A binder for this site on a bacterial NAD-dependent epimerase/dehydratase family protein faced a mixed surface of strands, helices and loops. Hydrophobic side chains lay close to polar groups and exposed backbone, so covering the site meant burying nonpolar surface while offering partners to groups that would lose their water. All structures and binding effects described here were predicted by computation, and none was measured in an experiment.

Target sequence: MADIICNRYLVTGGAGFIGSHLCNALLAAGHQVIVLDDLSTGCRSNLDSRVTFYHGSITNPAIIRQAAASVDGIFHLAAILTVS

Starting antibody variable domains: VH: EVKLHQSGAELVNPGASVKISCKAPGYSITDGNMEWVKQRPGHGLEWIGEIMPLFDYPNYNEKFKDKATFTADTSSNTAYMQLSSLTSDDSAVYYCAKQLYAYWGQGTTVTVSS VL: DIELTQSPSSMYASLGERVTITCKASQDIGKYLNWFQQKPGKSPKTLIYHATKLEDGVPSRFSGSGSGQDYSLIISSLEFEDMGIYYCLQYKETPQTFGGGTKLELK

Numbering ran sequentially along each chain, without an antibody numbering scheme. At the start, heavy-chain Met52, Pro53, Leu54, Phe55 and Tyr57, all in the CDR-H2 loop, covered a patch around target Ile34, Tyr54 and Ile63. CDR-H1 supplied hydrogen bonds to the target strand from Phe53 to His55, while heavy-chain Leu100 and light-chain Tyr91 rested against target His55. Light-chain Tyr32, in CDR-L1, lay along target Asp38, Leu39 and Ser40 and hydrogen-bonded to their backbone. Each round began from the current lead, the best design so far.

Round 1 combined heavy-chain Gln99Gly and Tyr101Phe with light-chain Tyr32Gln, and predicted binding was far weaker. In CDR-H3, Gln99 had only grazed target Arg44 and Tyr101 had no steady partner, whereas light-chain Tyr32 had held the target's Asp38 loop. The variant could not be placed reliably, and no single replacement could be blamed. The starting design remained the current lead.

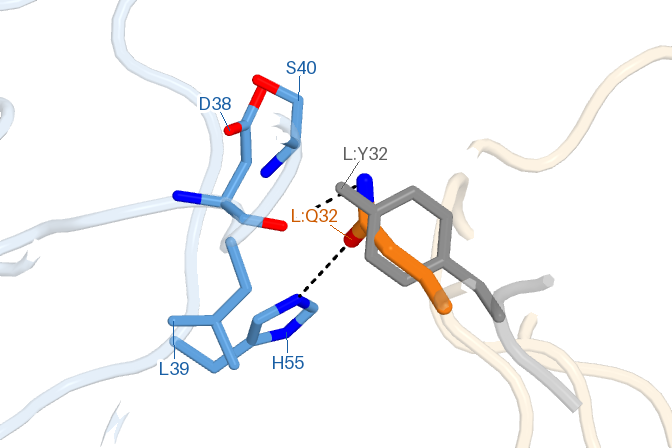
Light-chain Tyr32Gln is shown with the old side chain in gray, the new one in orange, and target Asp38, Leu39, Ser40 and His55 in blue. Here and below, any dashes link polar atoms that lie close in one sampled model; a bond that most other predictions lack is treated as absent in the text.

In round 2, heavy-chain Thr30Phe left predicted binding about the same and was not kept. Both residues hydrogen-bonded to target Tyr54 through their own backbone, which probably explained why this CDR-H1 position tolerated a much larger side chain.

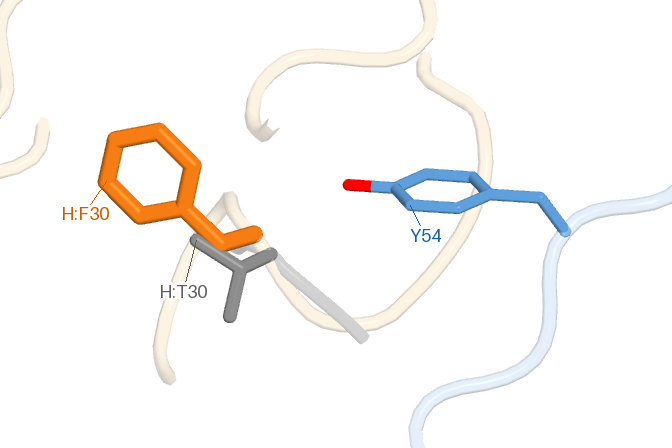
Heavy-chain Thr30Phe is shown beside target Tyr54.

Heavy-chain Met52Phe and Leu100Phe joined light-chain Tyr32Phe in round 3, and the modelled interface deteriorated. The new heavy-chain rings kept the old partners, target Tyr54 and Ile63 for position 52 and target His55 for position 100. Light-chain Phe32, lacking tyrosine's hydroxyl, lost the hydrogen bonds to the target loop and no longer packed against Leu39. Those losses may have outweighed new packing elsewhere, including light-chain Tyr49 on target Leu39 and light-chain His50 on target Ser40, although the heavy-chain replacements could also have contributed. The set was dropped.

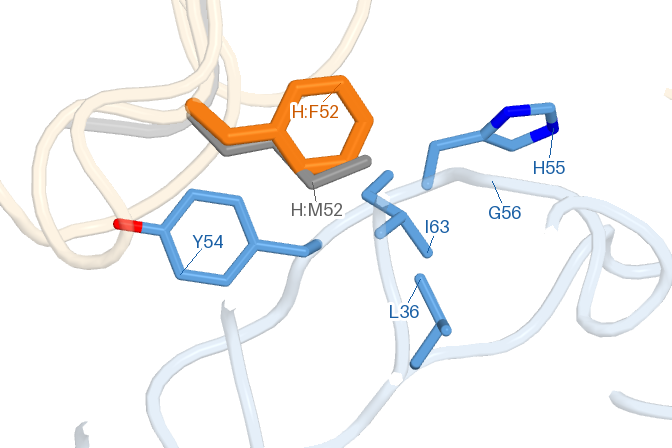
Heavy-chain Met52Phe is shown among target Leu36, Tyr54, His55 and Ile63.

Round 4 tested heavy-chain Phe55Trp alone, which was predicted to weaken binding. Phenylalanine had nestled among target Ile34, Tyr54, Ala67 and Ser70, with its backbone bonded to Gln66. Tryptophan gave no dependable pose, suggesting that its larger ring system fitted this space poorly despite being aromatic too. Phe55 stayed.

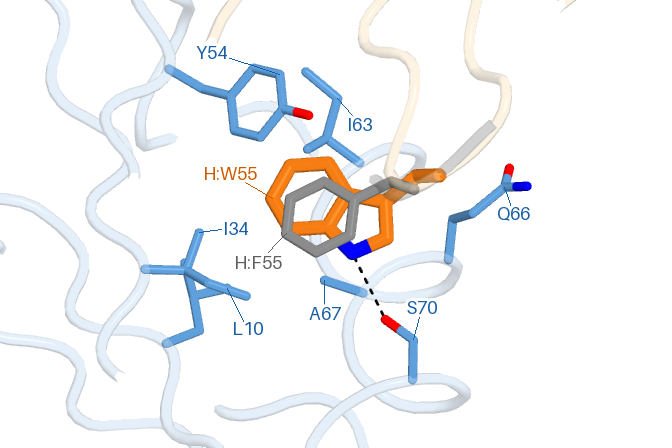
Heavy-chain Phe55Trp is shown with surrounding target residues including Ile34, Tyr54, Gln66, Ala67 and Ser70.

The replacements of round 5, heavy-chain Thr30Ser and Tyr57Gln with light-chain Tyr32Arg, were strongly disfavored by the calculation and discarded. Thr30 had bonded through its backbone, but both tyrosines had supplied packing, heavy-chain Tyr57 against the target helix at Ala62, Ile63 and Gln66. Exchanging both rings for flexible polar side chains may have loosened separate parts of the interface, though the new contacts could not be determined.

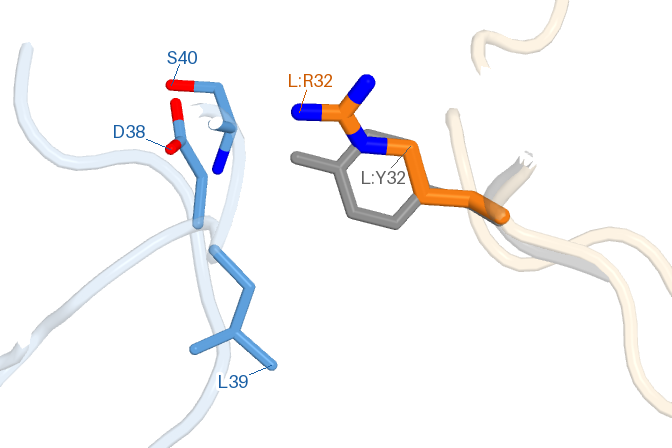
Light-chain Tyr32Arg is laid onto the earlier design's pose beside target Asp38, Leu39 and Ser40.

With heavy-chain Asn33Leu in round 6, the antibody became much less likely to bind, by the model. This CDR-H1 asparagine had hydrogen-bonded to the backbone of target His55. Leucine is similar in size but its side chain cannot make that bond, a plausible reason why no convincing complex emerged. Asn33 was retained.

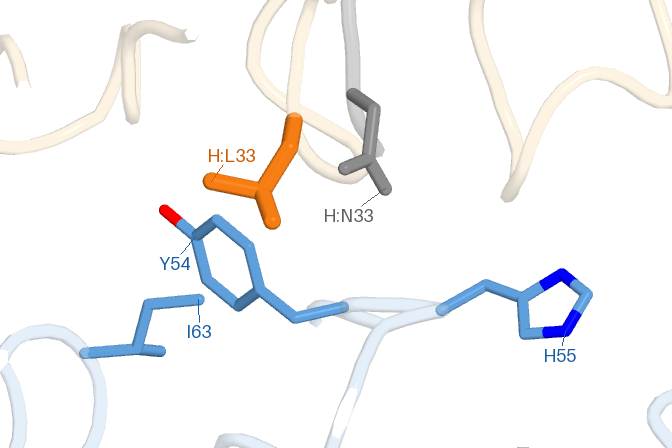
Heavy-chain Asn33Leu is shown near target Tyr54, His55 and Ile63.

Round 7 brought heavy-chain Asp31Leu and Gly32Lys together with light-chain Tyr32Leu, and the modelled interface deteriorated sharply. Asp31 had only brushed target Thr52 and Phe53, but heavy-chain Gly32 had bonded backbone to backbone with Phe53. Lysine might have obstructed that close approach, and light-chain Leu32 offered no polar side chain to the target loop. Without a trustworthy pose these causes remained guesses, and the current lead stood.

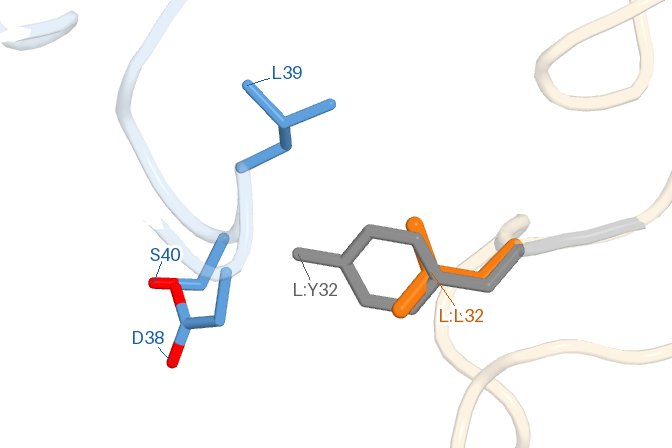
Light-chain Tyr32Leu is laid onto the earlier design's pose next to target Asp38, Leu39 and Ser40.

In round 8, heavy-chain Leu54Thr and Tyr57Trp plus light-chain Tyr91Ala were predicted to weaken binding greatly. Leu54 had packed against target Ile34 and Tyr54, Tyr57 against the target helix, and Tyr91, in CDR-L3, against target His55. Shrinking two side chains while enlarging another probably spoiled the fit. The variant's placement was uncertain, and it was set aside.

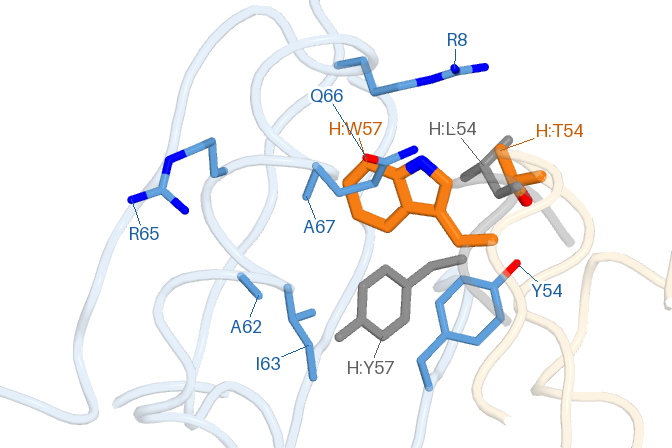
Heavy-chain Tyr57Trp and Leu54Thr are laid onto the earlier design's pose near target Tyr54, Ala62, Ile63 and Gln66.

Round 9 introduced heavy-chain Leu54Ser and Phe55Gln with light-chain Tyr32Gly, and predicted binding was much weaker. The heavy-chain replacements put polar groups where hydrophobic ones had covered target Ile34 and Tyr54, while glycine removed the side chain that had held the target loop. Either loss could have explained the lack of a reliable pose. None was carried forward.

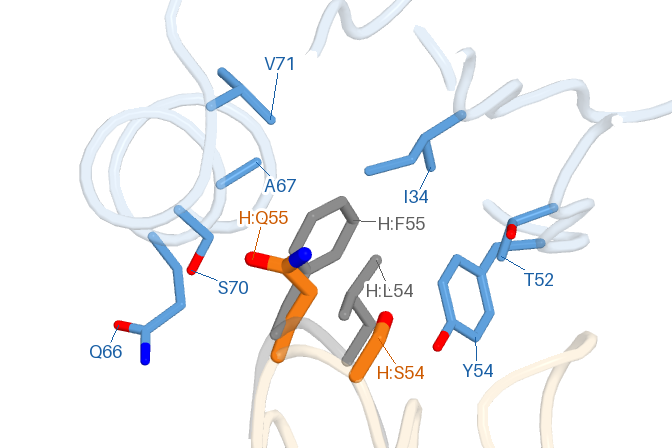
Heavy-chain Phe55Gln and Leu54Ser are laid onto the earlier design's pose near target Ile34, Tyr54, Ala67 and Ser70.

Light-chain Tyr32Gln was tried alone in round 10, and the modelled interface improved. Glutamine kept hydrogen bonds to the backbone of target Asp38 and Leu39 and still packed against Leu39. It gave up Ser40 and the packing on Asp38 but gained a hydrogen bond to target His55. Its amide, able to donate and accept hydrogen bonds, apparently suited bridging the loop and the strand. This variant became the current lead. It also implied that the result of round 1 had depended on the accompanying heavy-chain replacements, showing how a combination can hide a useful change.

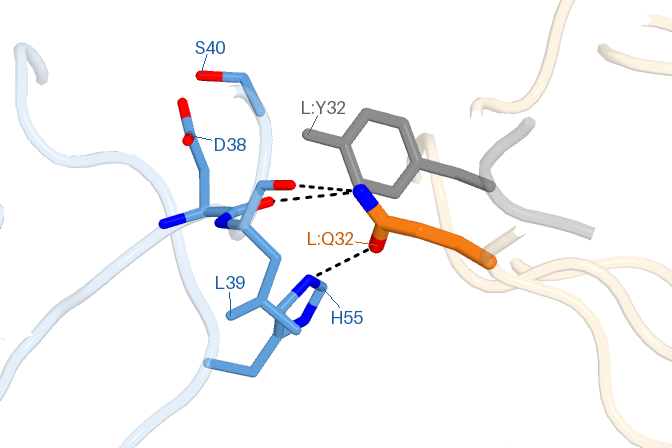
Light-chain Tyr32Gln is shown with target Asp38, Leu39, Ser40 and His55.

Round 11 added heavy-chain Gln99Asp with light-chain Leu33Val and Gln96Asn, and predicted binding was stronger. Where neutral Gln99 had scarcely reached target Arg44, negatively charged Asp99 formed a salt bridge with it. Neither light-chain position had a steady target contact before or after. The charge pair was therefore the likeliest explanation, although it was not tested alone. All three replacements entered the current lead.

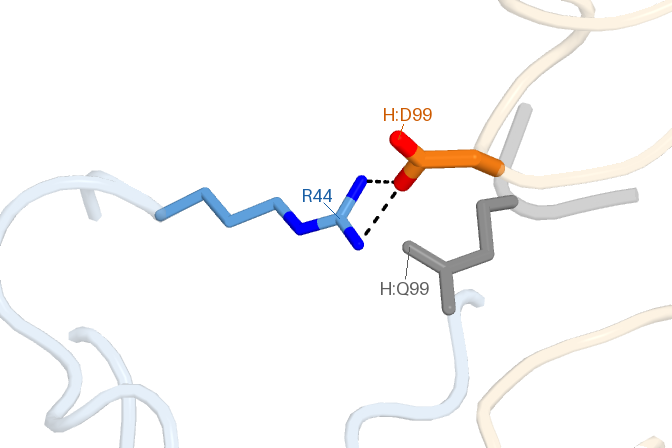
Heavy-chain Gln99Asp is shown beside target Arg44.

Heavy-chain Ala102Lys, in round 12, was favored by the calculation and carried forward. Neither residue at this CDR-H3 position made steady contact with the target. Elsewhere, light-chain Tyr91 regained the packing against target His55 seen in the starting design. An indirect effect was possible, but the contacts did not explain how lysine helped.

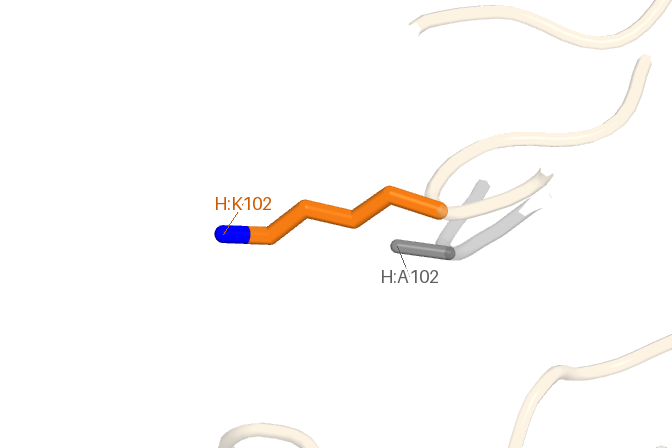
Heavy-chain Ala102Lys is shown with no target residue close enough to be drawn.

Round 13 isolated heavy-chain Thr30Ser, and the modelled interface was essentially unchanged. The backbone hydrogen bond to target Tyr54 survived, as it had with phenylalanine, again suggesting that the side chain mattered little. The current lead kept threonine.

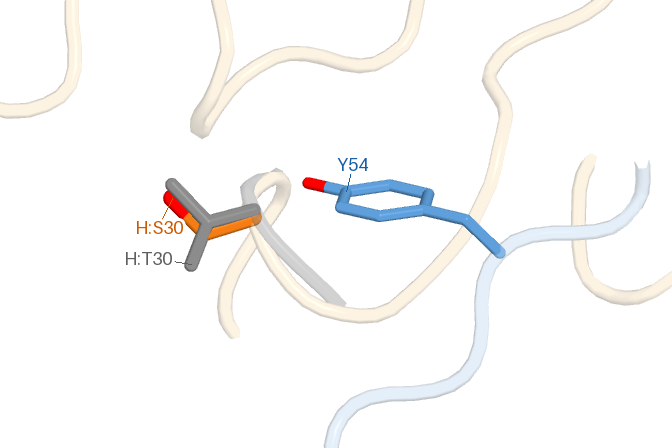
Heavy-chain Thr30Ser is shown next to target Tyr54.

In round 14, heavy-chain Gly32Met, Pro53Trp and Leu54Glu made the antibody far less likely to bind, by the model. Gly32 by then only skimmed target Thr52, Phe53 and Tyr54. Pro53 rested on target Tyr54, and Leu54 covered target Ile34 and Tyr54 while its backbone bonded to Tyr54 and Ser70. Added bulk beside the strand, or a charge on the hydrophobic patch, could have disrupted this arrangement, but no clear pose was available to tell. The set was rejected.

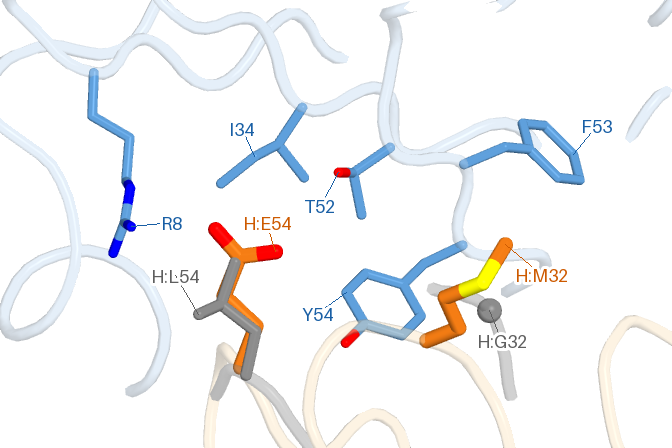
Heavy-chain Leu54Glu and Gly32Met are laid onto the earlier design's pose near target Arg8, Ile34, Thr52, Phe53 and Tyr54.

Heavy-chain Asp56Asn, in round 15, made no appreciable difference to predicted binding and was not adopted. This CDR-H2 residue bonded to target Gln66 through its backbone in both versions, so its charge appeared dispensable.

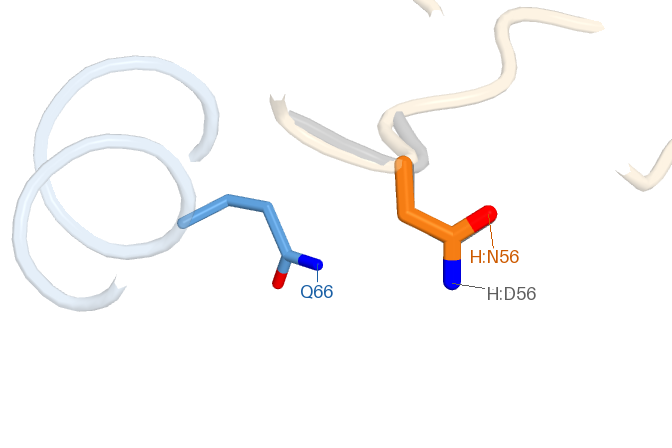
Heavy-chain Asp56Asn is shown beside target Gln66.

The best design overall came from round 12 and carried heavy-chain Gln99Asp and Ala102Lys with light-chain Tyr32Gln, Leu33Val and Gln96Asn. Its predicted binding was far stronger than that of the starting design, and its interface was modelled with confidence.

Final sequences: VH: EVKLHQSGAELVNPGASVKISCKAPGYSITDGNMEWVKQRPGHGLEWIGEIMPLFDYPNYNEKFKDKATFTADTSSNTAYMQLSSLTSDDSAVYYCAKDLYKYWGQGTTVTVSS VL: DIELTQSPSSMYASLGERVTITCKASQDIGKQVNWFQQKPGKSPKTLIYHATKLEDGVPSRFSGSGSGQDYSLIISSLEFEDMGIYYCLQYKETPNTFGGGTKLELK

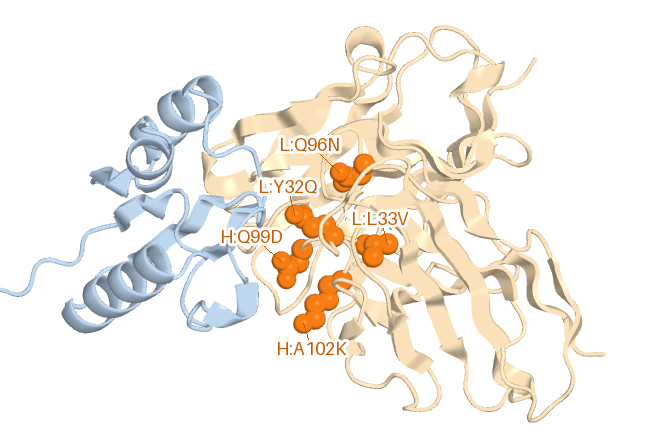
The whole final complex is shown with the target in pale blue, the antibody in pale orange, and side chains that differ from the start as orange spheres.

Against this target, the predictions favored a hydrophobic CDR-H2, with heavy-chain Met52, Pro53, Leu54, Phe55 and Tyr57 covering target Ile34, Tyr54 and the neighboring helix. Heavy-chain Leu100 and light-chain Tyr91 added packing against target His55. Around these, the predictions favored well-placed polar side chains: heavy-chain Asn33 for the backbone of target His55, light-chain Gln32 to link the target's Asp38 loop with His55, and probably an acid at heavy-chain 99 opposite target Arg44. Lysine at heavy-chain 102 was preferred for unclear reasons, while heavy-chain 30 and 56 bonded through their backbone and tolerated the replacements tried. The calculations argued against enlarging heavy-chain Phe55 to tryptophan or making heavy-chain Asn33 nonpolar. Less certainly, since these changes came only in combinations, they also argued against polar or charged residues at heavy-chain 54 and 55, bulk at heavy-chain 32, and a side chain unable to hydrogen-bond at light-chain 32.